Shaping an antibody Fv against a clostridial DUF4911 protein

A tyrosine in a loop is the landmark of this site on a DUF4911 domain-containing protein from Clostridia. Around it lie hydrophobic side chains and a helical stretch bearing an aspartate and a glutamate. All structures and outcomes here come from computer prediction, and none has been measured in an experiment.

The target, possibly one domain of the full protein: MSYIINLRVNPKDISFINKIFEAYNGLALVTTIDSKLGLIKVNATPQTVYDVKEILQNLPKQIEFL

The starting Fv: VH: QVQLVESGGGVVQPGRSLRLSCAASGFTFMIYEMHWVRQAPGKGLEWVALISLDGSEKYYADSVKGRFTISRDNSKNTVYLQVNTLRAEDTALYYCARGLRFSLDPSKTTLGYWGQGTLVTVSS VL: QSVLTQPPSVSAAPGQMVTISCSGSSSNIGSYGVSWYQHLPGTAPKLLIYDNSNRPSGIPDRFSGSKSGTSVTLGITGLQTGDEADYYCGTWDKSLNAFVFGGGTKLTVL

Modelled complex:
């Protein structure tokens, strides 16, 4: 099972997603793959992946899981 | 497994104070909003208060505003309800509840998980 | 007196169907998703329905929910004696800036 979650989002929402995971210290590392295309990678751990997915599925933003 | 265990209830005189506690386990406490709900003898459920996941926002029923304070300690996986200036009508079974899912919006409140309650009796 | 109005009681025989109504306003049911709760005597309340019509895991499909305008309805089919309980609707109210429950409906299975 991969703990890397690949997303496409509106480029304007990348900073919001970064701030969310900064607020929940240590749940995941967010890496921007392509800022113009809105491609980001969310690296969870085996211990956090359920919580990370729960958060992503319930944010008030359009998020495409790739 | 989600587990919520309330404590701190008891028999107290009107005008006194009490602190209720709710110990949480089986889930990542810091990402869920927490609630208190009460039921007076022979009455229906009454929602009392909610606290956001980081404690920055708190909402109260009008019946308890100014007298009750909800708080949480995420390092101890515990939510509290400080109940001050107790009145006879505050006699109730007090439930702790967790939101069904992660949410940043209190208007999407859905009380997914409940404890068994702690009884507060206000008696002169 | 709650801003959400439920009948105080309903009854039906085992195997039959019953509905429980909950009427509100544009400040609550008309604006926000509604949840339904079952409260069996001596137990904690249990979530039956969320977002008007969704069942959480473990709730059988004989429980259903619907919304029309500022009213919602809980439907229970195939009634069992174990369904005898109090049932509450609940939702956010923007005027009160708070969550509210309806007054509750006692279901008797005769």
């Amino acid at each position: 099972m991969s703990y890397i979650i690949n997303l496409r989002v509106n480029p304007k929402d990348i900073s919001f997603i970064n701030k969310i995971f900064e607020a929940y210290n240590g749940l995941a590392l967010v890496t921007t793959i392509d800022s113009k295309l809105g491609l980001i990678k969310v690296n969870a751990t085996p211990q956090t992946v359920y919580d990370v997915k729960e958060i992503l599925q319930n944010l008030p933003k359009q998020i495409e899981f790739l | 497994q989600v587990q919520l265990v309330e404590s701190g209830g008891g028999v107290v005189q009107p005008g006194r104070s009490l602190r209720l506690s709710c110990a949480a386990s089986g889930f990542t406490f810091m990402i869920y909003e927490m609630h208190w709900v009460r039921q007076a003898p022979g009455k229906g459920l009454e929602w009392v208060a909610l606290i956001s996941l980081d404690g920055s926002e708190k909402y109260y029923a009008d019946s308890v505003k100014g007298r009750f304070t909800i708080s949480r300690d995420n390092s101890k996986n515990t939510v509290y309800l400080q109940v001050n200036t107790l009145r006879a009508e505050d006699t109730a079974l007090y439930y702790c509840a967790r939101g069904l899912r992660f949410s940043l919006d209190p208007s999407k409140t859905t009380l997914g998980y409940w404890g068994q309650g702690t009884l507060v009796t206000v008696s002169s | 007196q709650s801003v959400l109005t439920q009948p105080p009681s309903v009854s039906a025989a085992p195997g039959q169907m019953v509905t429980i109504s909950c009427s509100g306003s544009s400040s609550n049911i008309g604006s926000y998703g509604v949840s339904w709760y079952q409260h069996l005597p001596g137990t904690a309340p249990k979530l039956l329905i969320y977002d008007n019509s969704n069942r959480p895991s473990g709730i059988p499909d004989r429980f259903s929910g619907s919304k029309s305008g500022t009213s919602v309805t809980l439907g229970i089919t195939g009634l069992q004696t174990g369904d005898e309980a109090d049932y509450y609707c609940g939702t956010w109210d923007k005027s009160l800036n708070a969550f509210v429950f309806g007054g509750g409906t006692k279901l008797t299975v005769l």

Numbering runs sequentially along each chain, without an antibody numbering scheme. Binder residues are marked VH or VL, and unmarked residues belong to the target.

The tyrosine is Y24, and the starting Fv meets it with VH M30 and VH I31 in CDR-H1 and VH L53 in CDR-H2. VH M30 also reaches the loop residue L27, while VH I31 rests against the helical residues D51 and I55. VH T28 donates a hydrogen bond to D51. From CDR-H3, VH F102 lies against E54, I55, N58 and L59, and its backbone forms a hydrogen bond with E54. Each round edits the running best, initially this design, and is compared with it.

1. VH L104F enlarges a CDR-H3 leucine that only grazes I20, Y24 and L59. The edit is predicted to diminish binding sharply, so the starting design stays. No reliable bound arrangement emerges for the variant. A phenyl ring might seem to suit these hydrophobic neighbors, but it is larger and stiffer than a leucine side chain and may not fit the space available.

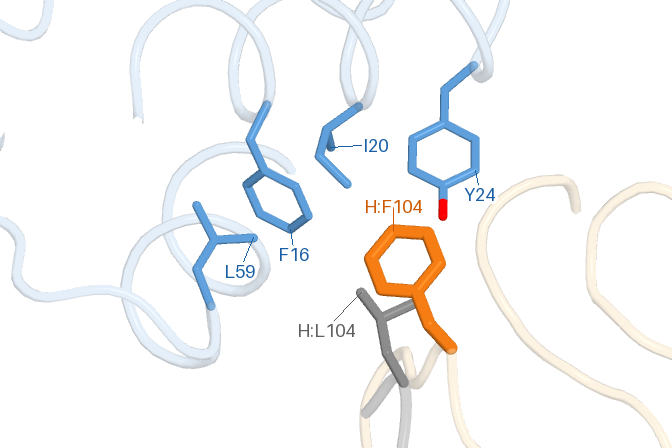
VH L104F beside F16, I20, Y24 and L59, with the old side chain in gray, the new one in orange and target residues in blue. The close-ups each come from a single predicted structure, whose polar contacts are dashed; the description keeps to bonds found in a majority of the models.

2. VH R101N replaces a CDR-H3 arginine that lightly touches E54 and N58 with a short, neutral amide. This is predicted to be very harmful and is dropped. The variant cannot be placed on the target with confidence, and such faint original contacts do little to explain why. Possibly this particular design depends on the arginine's positive charge near E54.

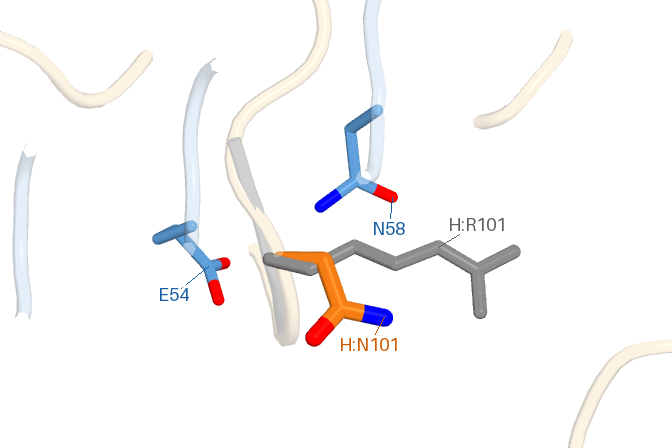
VH R101N, laid onto the earlier design's pose, with target E54 and N58.

3. Two CDR-H1 edits arrive together, VH I31L and VH Y32L. The isoleucine sits against Y24, D51 and I55, while the tyrosine just brushes E54. Together they are predicted to diminish binding greatly, and neither is kept. There is no trustworthy model of the complex to inspect. Moving the isoleucine's branch point could spoil a close fit, and removing the ring could unsettle the loop, but the pair does not tell us which edit matters.

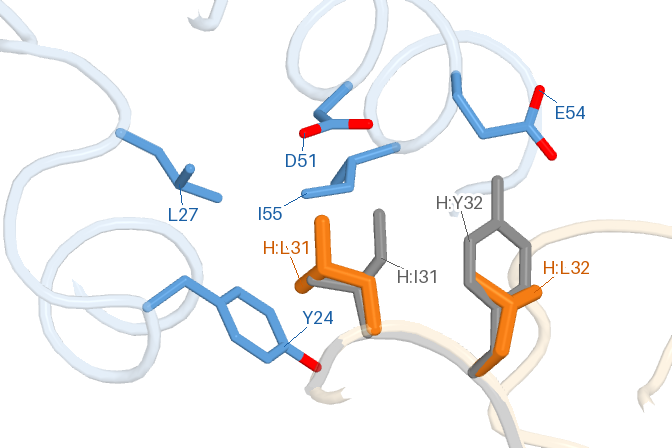
VH I31L and VH Y32L, laid onto the earlier design's pose, with target Y24, L27, D51, E54 and I55.

4. VH L53P puts proline in place of the CDR-H2 leucine resting on Y24. The edit is predicted to boost binding and joins the running best. Proline rests on Y24 too, so no new partner accounts for the gain. Its ring often stacks well against aromatic side chains, and it restricts the backbone, which may hold CDR-H2 in a suitable shape.

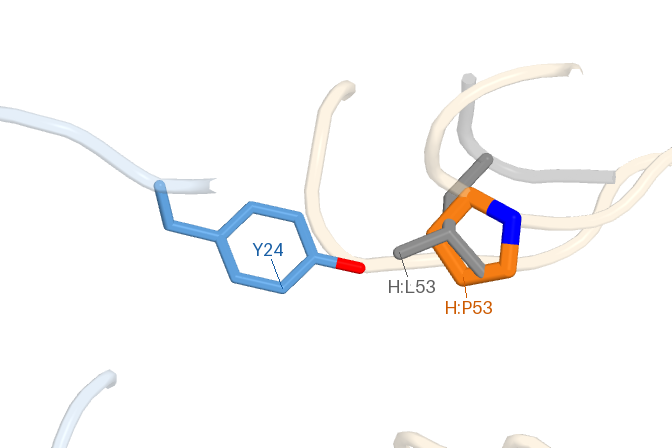
VH L53P next to target Y24.

5. VH Y32K exchanges the CDR-H1 tyrosine at the edge of E54 for a lysine. The change is predicted to be helpful, and it is carried forward along with VH P53. The lysine forms a salt bridge with E54, while packing fades between VH T28 and D51 and between VH F102 and N58. Turning a marginal contact into a charge pair probably outweighs those losses. The tyrosine ring is evidently dispensable here, although that does not settle what happened in round 3.

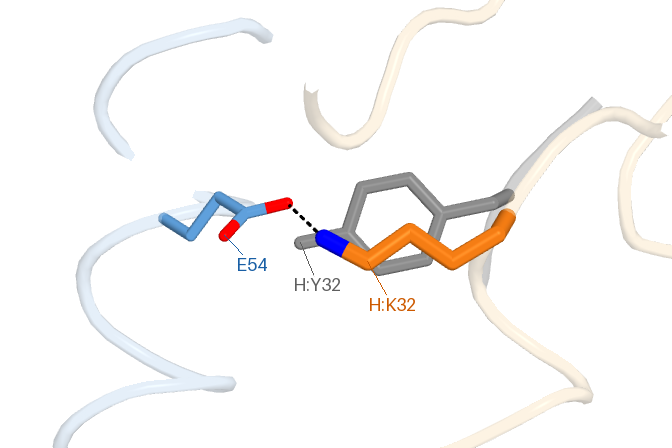
VH Y32K next to target E54.

6. VH M30W places a large indole where the CDR-H1 methionine lies against Y24 and L27. It is predicted to diminish binding, so methionine stays. Tryptophan touches the same residues, and the contacts alone do not explain the loss. A flexible chain may follow the contour of this target loop better than a broad, rigid ring.

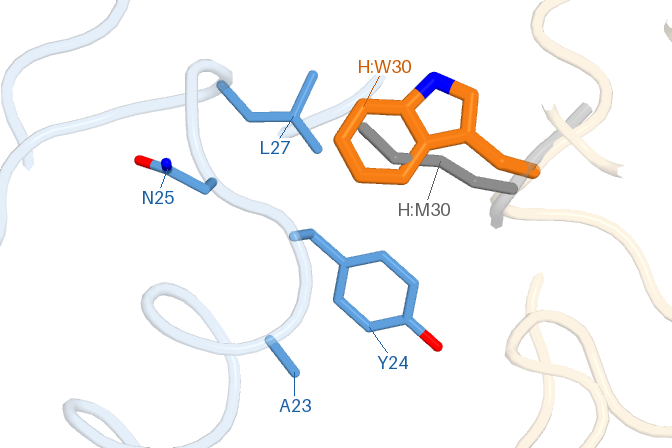
VH M30W with target A23, Y24, N25 and L27.

7. VH L104D introduces a negative charge at the CDR-H3 leucine, which in the running best skims F16, I20, Y24 and L59. The edit is predicted to be severely harmful and is discarded. Aspartate makes no lasting contact with the target, and a hydrogen bond gained between VH R101 and N58 does not make up the difference. A carboxylate is costly to strip of water beside a nonpolar patch. Taken with round 1, this suggests that both size and hydrophobicity matter here, however light the leucine's contacts look.

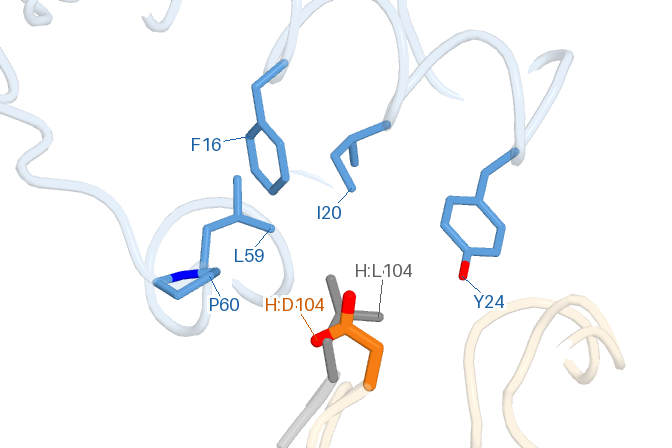
VH L104D with target F16, I20, Y24, L59 and P60.

8. VH M30R swaps the methionine on Y24 and L27 for a long, positively charged side chain. The swap is predicted to be harmless, but with no clear gain the running best keeps methionine. Arginine retains the L27 contact, gives up packing on Y24 and donates a hydrogen bond to the backbone of N25. The exchange seems roughly even. Methionine and arginine are both flexible and slender along their stems, which may be what separates them from tryptophan.

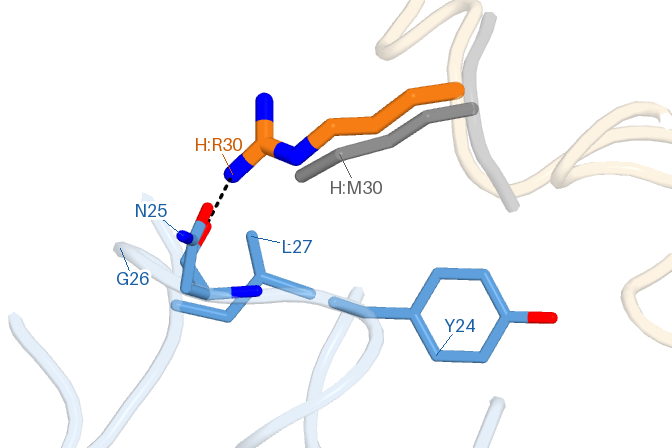
VH M30R with target Y24, N25, G26 and L27.

9. VH F102V shrinks the CDR-H3 phenylalanine that now contacts Y24, E54, I55 and L59 and makes a backbone hydrogen bond to E54. Predicted binding is diminished drastically, and the phenylalanine is retained. The valine variant finds no dependable position on the target. Valine is hydrophobic too, but probably too short to span the gap between the tyrosine's loop and the helix. Its branching close to the backbone might also disturb the hydrogen bond.

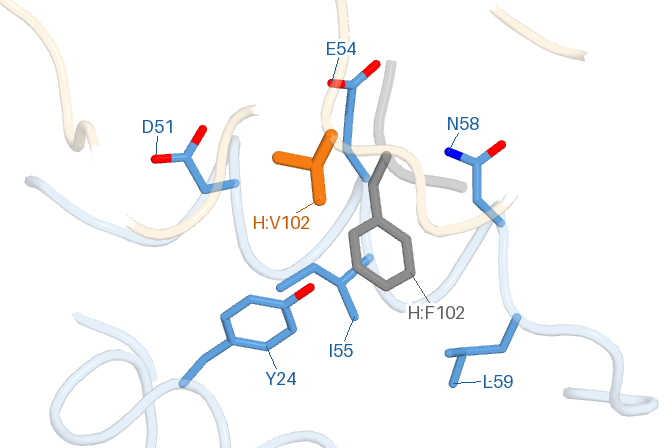
VH F102V with target Y24, D51, E54, I55, N58 and L59.

10. VL G33S adds a small polar side chain at a CDR-L1 glycine that has no persistent contact with the target. It is predicted to leave binding essentially unchanged and is not adopted. Serine also stays clear of the target, as fits an interface built by VH.

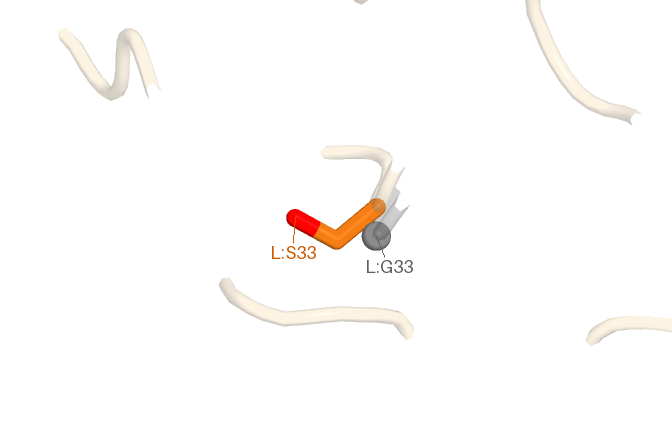
VL G33S, with no target residue near enough to be drawn.

11. VH R101L and VH L104F alter CDR-H3 together. The arginine now lies against E54 and N58, and the leucine lightly meets F16, I20, Y24 and L59. The combination is predicted to be highly harmful, leaving the running best as it is. No convincing complex is obtained. VH L104F alone had a similar effect in round 1 and could be enough to explain this, so we cannot judge VH R101L separately.

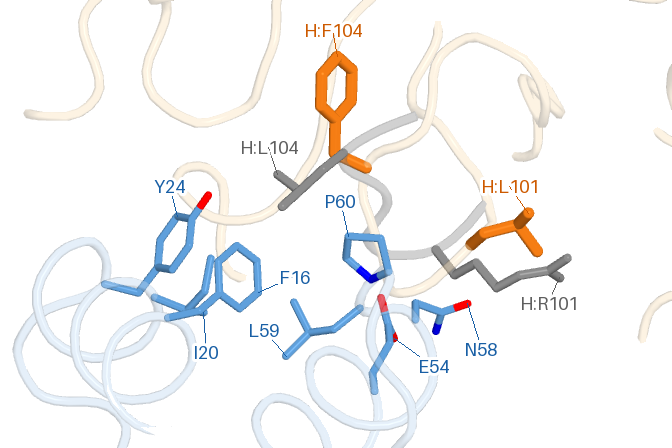
VH R101L and VH L104F, laid onto the earlier design's pose, with target F16, I20, Y24, E54, N58, L59 and P60.

12. VH R101N is tried on a design that now carries VH P53 and VH K32, with the arginine resting on E54 and N58. This time the edit is predicted to be harmless, though it brings no advantage and arginine stays. Asparagine keeps the contact with E54 and loses the one with N58. The contrast with round 2 shows that an edit's effect depends on its background. Perhaps VH K32 now supplies the positive charge near E54, or the improved interface simply tolerates more.

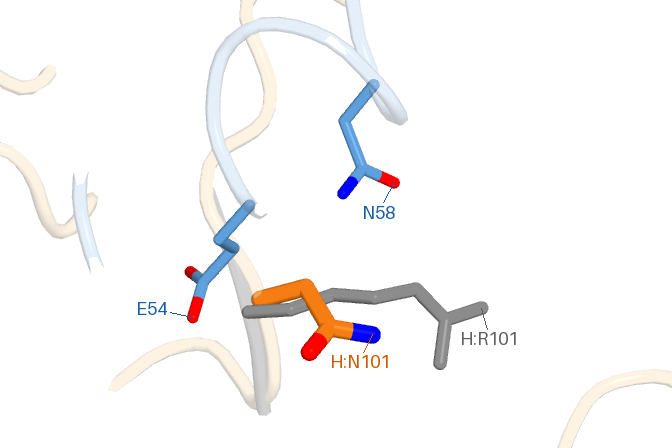
VH R101N with target E54 and N58.

13. VH D54E lengthens a CDR-H2 aspartate that only just reaches Y24, and VH G99A adds a methyl group at a CDR-H3 glycine with no stable target contact. The pair is predicted to boost binding, and both edits enter the running best. The new VH glutamate forms a hydrogen bond with Y24, plausibly because the extra methylene brings its carboxylate within reach of the tyrosine hydroxyl. The alanine remains out of contact but could steady CDR-H3. Neither edit is tested alone, so the credit cannot be divided.

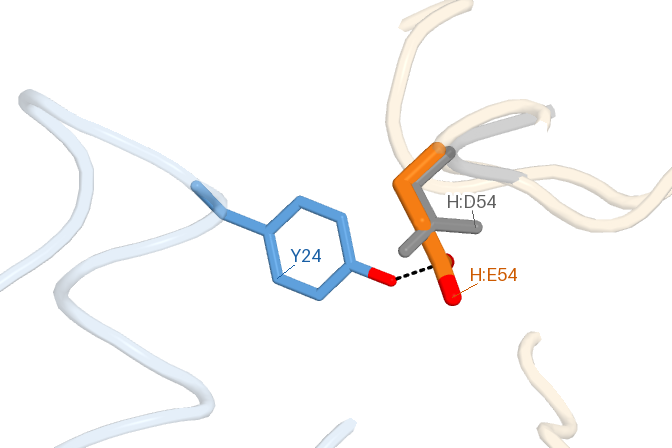
VH D54E next to target Y24.

14. VH R101T puts a small, branched polar residue in place of the arginine, which at this stage leans on target E54. The edit is predicted to be neutral for binding and is not taken up. Threonine makes only glancing contact with E54 and N58. As in round 12, the arginine appears to contribute little once the surrounding interface has improved.

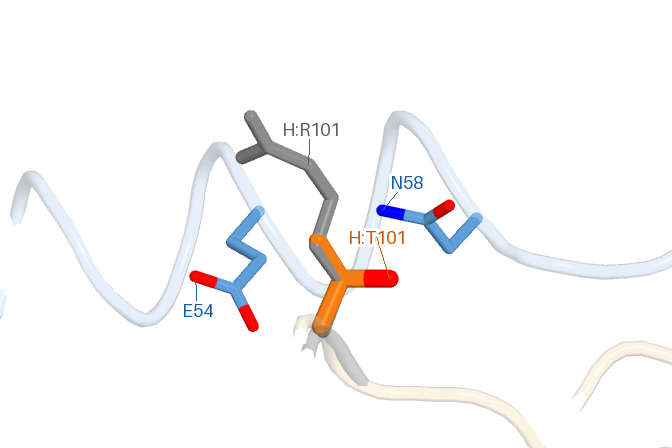
VH R101T with target E54 and N58.

15. VH T28K replaces the CDR-H1 threonine that forms a hydrogen bond with D51. The edit is predicted to be harmful, and threonine is kept. Lysine makes no salt bridge with D51 and settles on L27, while VH M30 loses its own contact with L27. The long side chain probably overshoots the aspartate and displaces its neighbor. A nearby opposite charge is useful only if the geometry allows pairing.

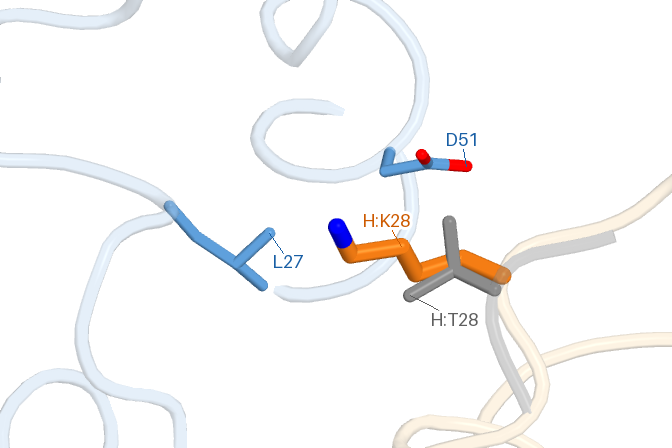
VH T28K with target L27 and D51.

The overall best design carries VH Y32K, VH L53P, VH D54E and VH G99A, with VL unchanged. Its interface is modelled with confidence, and it is predicted to bind far better than the start.

The final Fv: VH: QVQLVESGGGVVQPGRSLRLSCAASGFTFMIKEMHWVRQAPGKGLEWVALISPEGSEKYYADSVKGRFTISRDNSKNTVYLQVNTLRAEDTALYYCARALRFSLDPSKTTLGYWGQGTLVTVSS VL: QSVLTQPPSVSAAPGQMVTISCSGSSSNIGSYGVSWYQHLPGTAPKLLIYDNSNRPSGIPDRFSGSKSGTSVTLGITGLQTGDEADYYCGTWDKSLNAFVFGGGTKLTVL

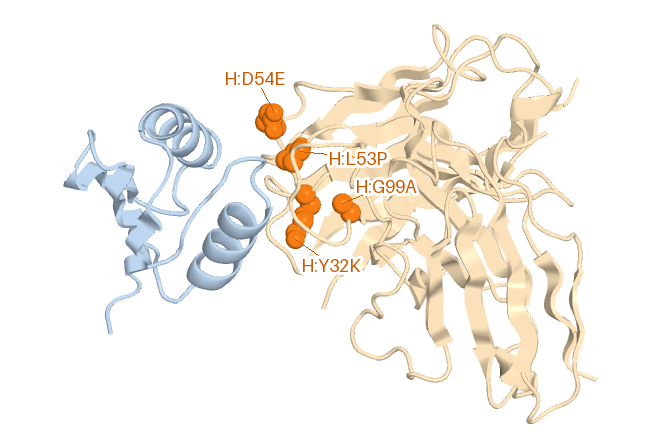
The whole final complex, with the target in pale blue, the binder in pale orange and the side chains that differ from the start as orange spheres.

The predictions favor a binder that surrounds Y24 and also engages the acidic helix. VH F102 is central, with an aromatic ring across Y24, I55 and L59 and a backbone hydrogen bond to target E54. Leucine is preferred at VH 104 beside the hydrophobic patch. Around Y24, the favored set is proline at VH 53, a flexible methionine or arginine at VH 30, isoleucine at VH 31 (changed only in a pair) and glutamate at VH 54 (tested only with VH A99).

On the helix, the predictions favor lysine at VH 32 to pair with target E54 and a short hydrogen-bond donor, threonine, at VH 28 for D51. VH 101 accepts smaller polar residues in the improved designs, although asparagine is not tolerated in the starting one. The changes to avoid are shrinking VH F102, putting an aromatic ring or a negative charge at VH 104, crowding VH 30 with tryptophan and lengthening VH 28 to lysine.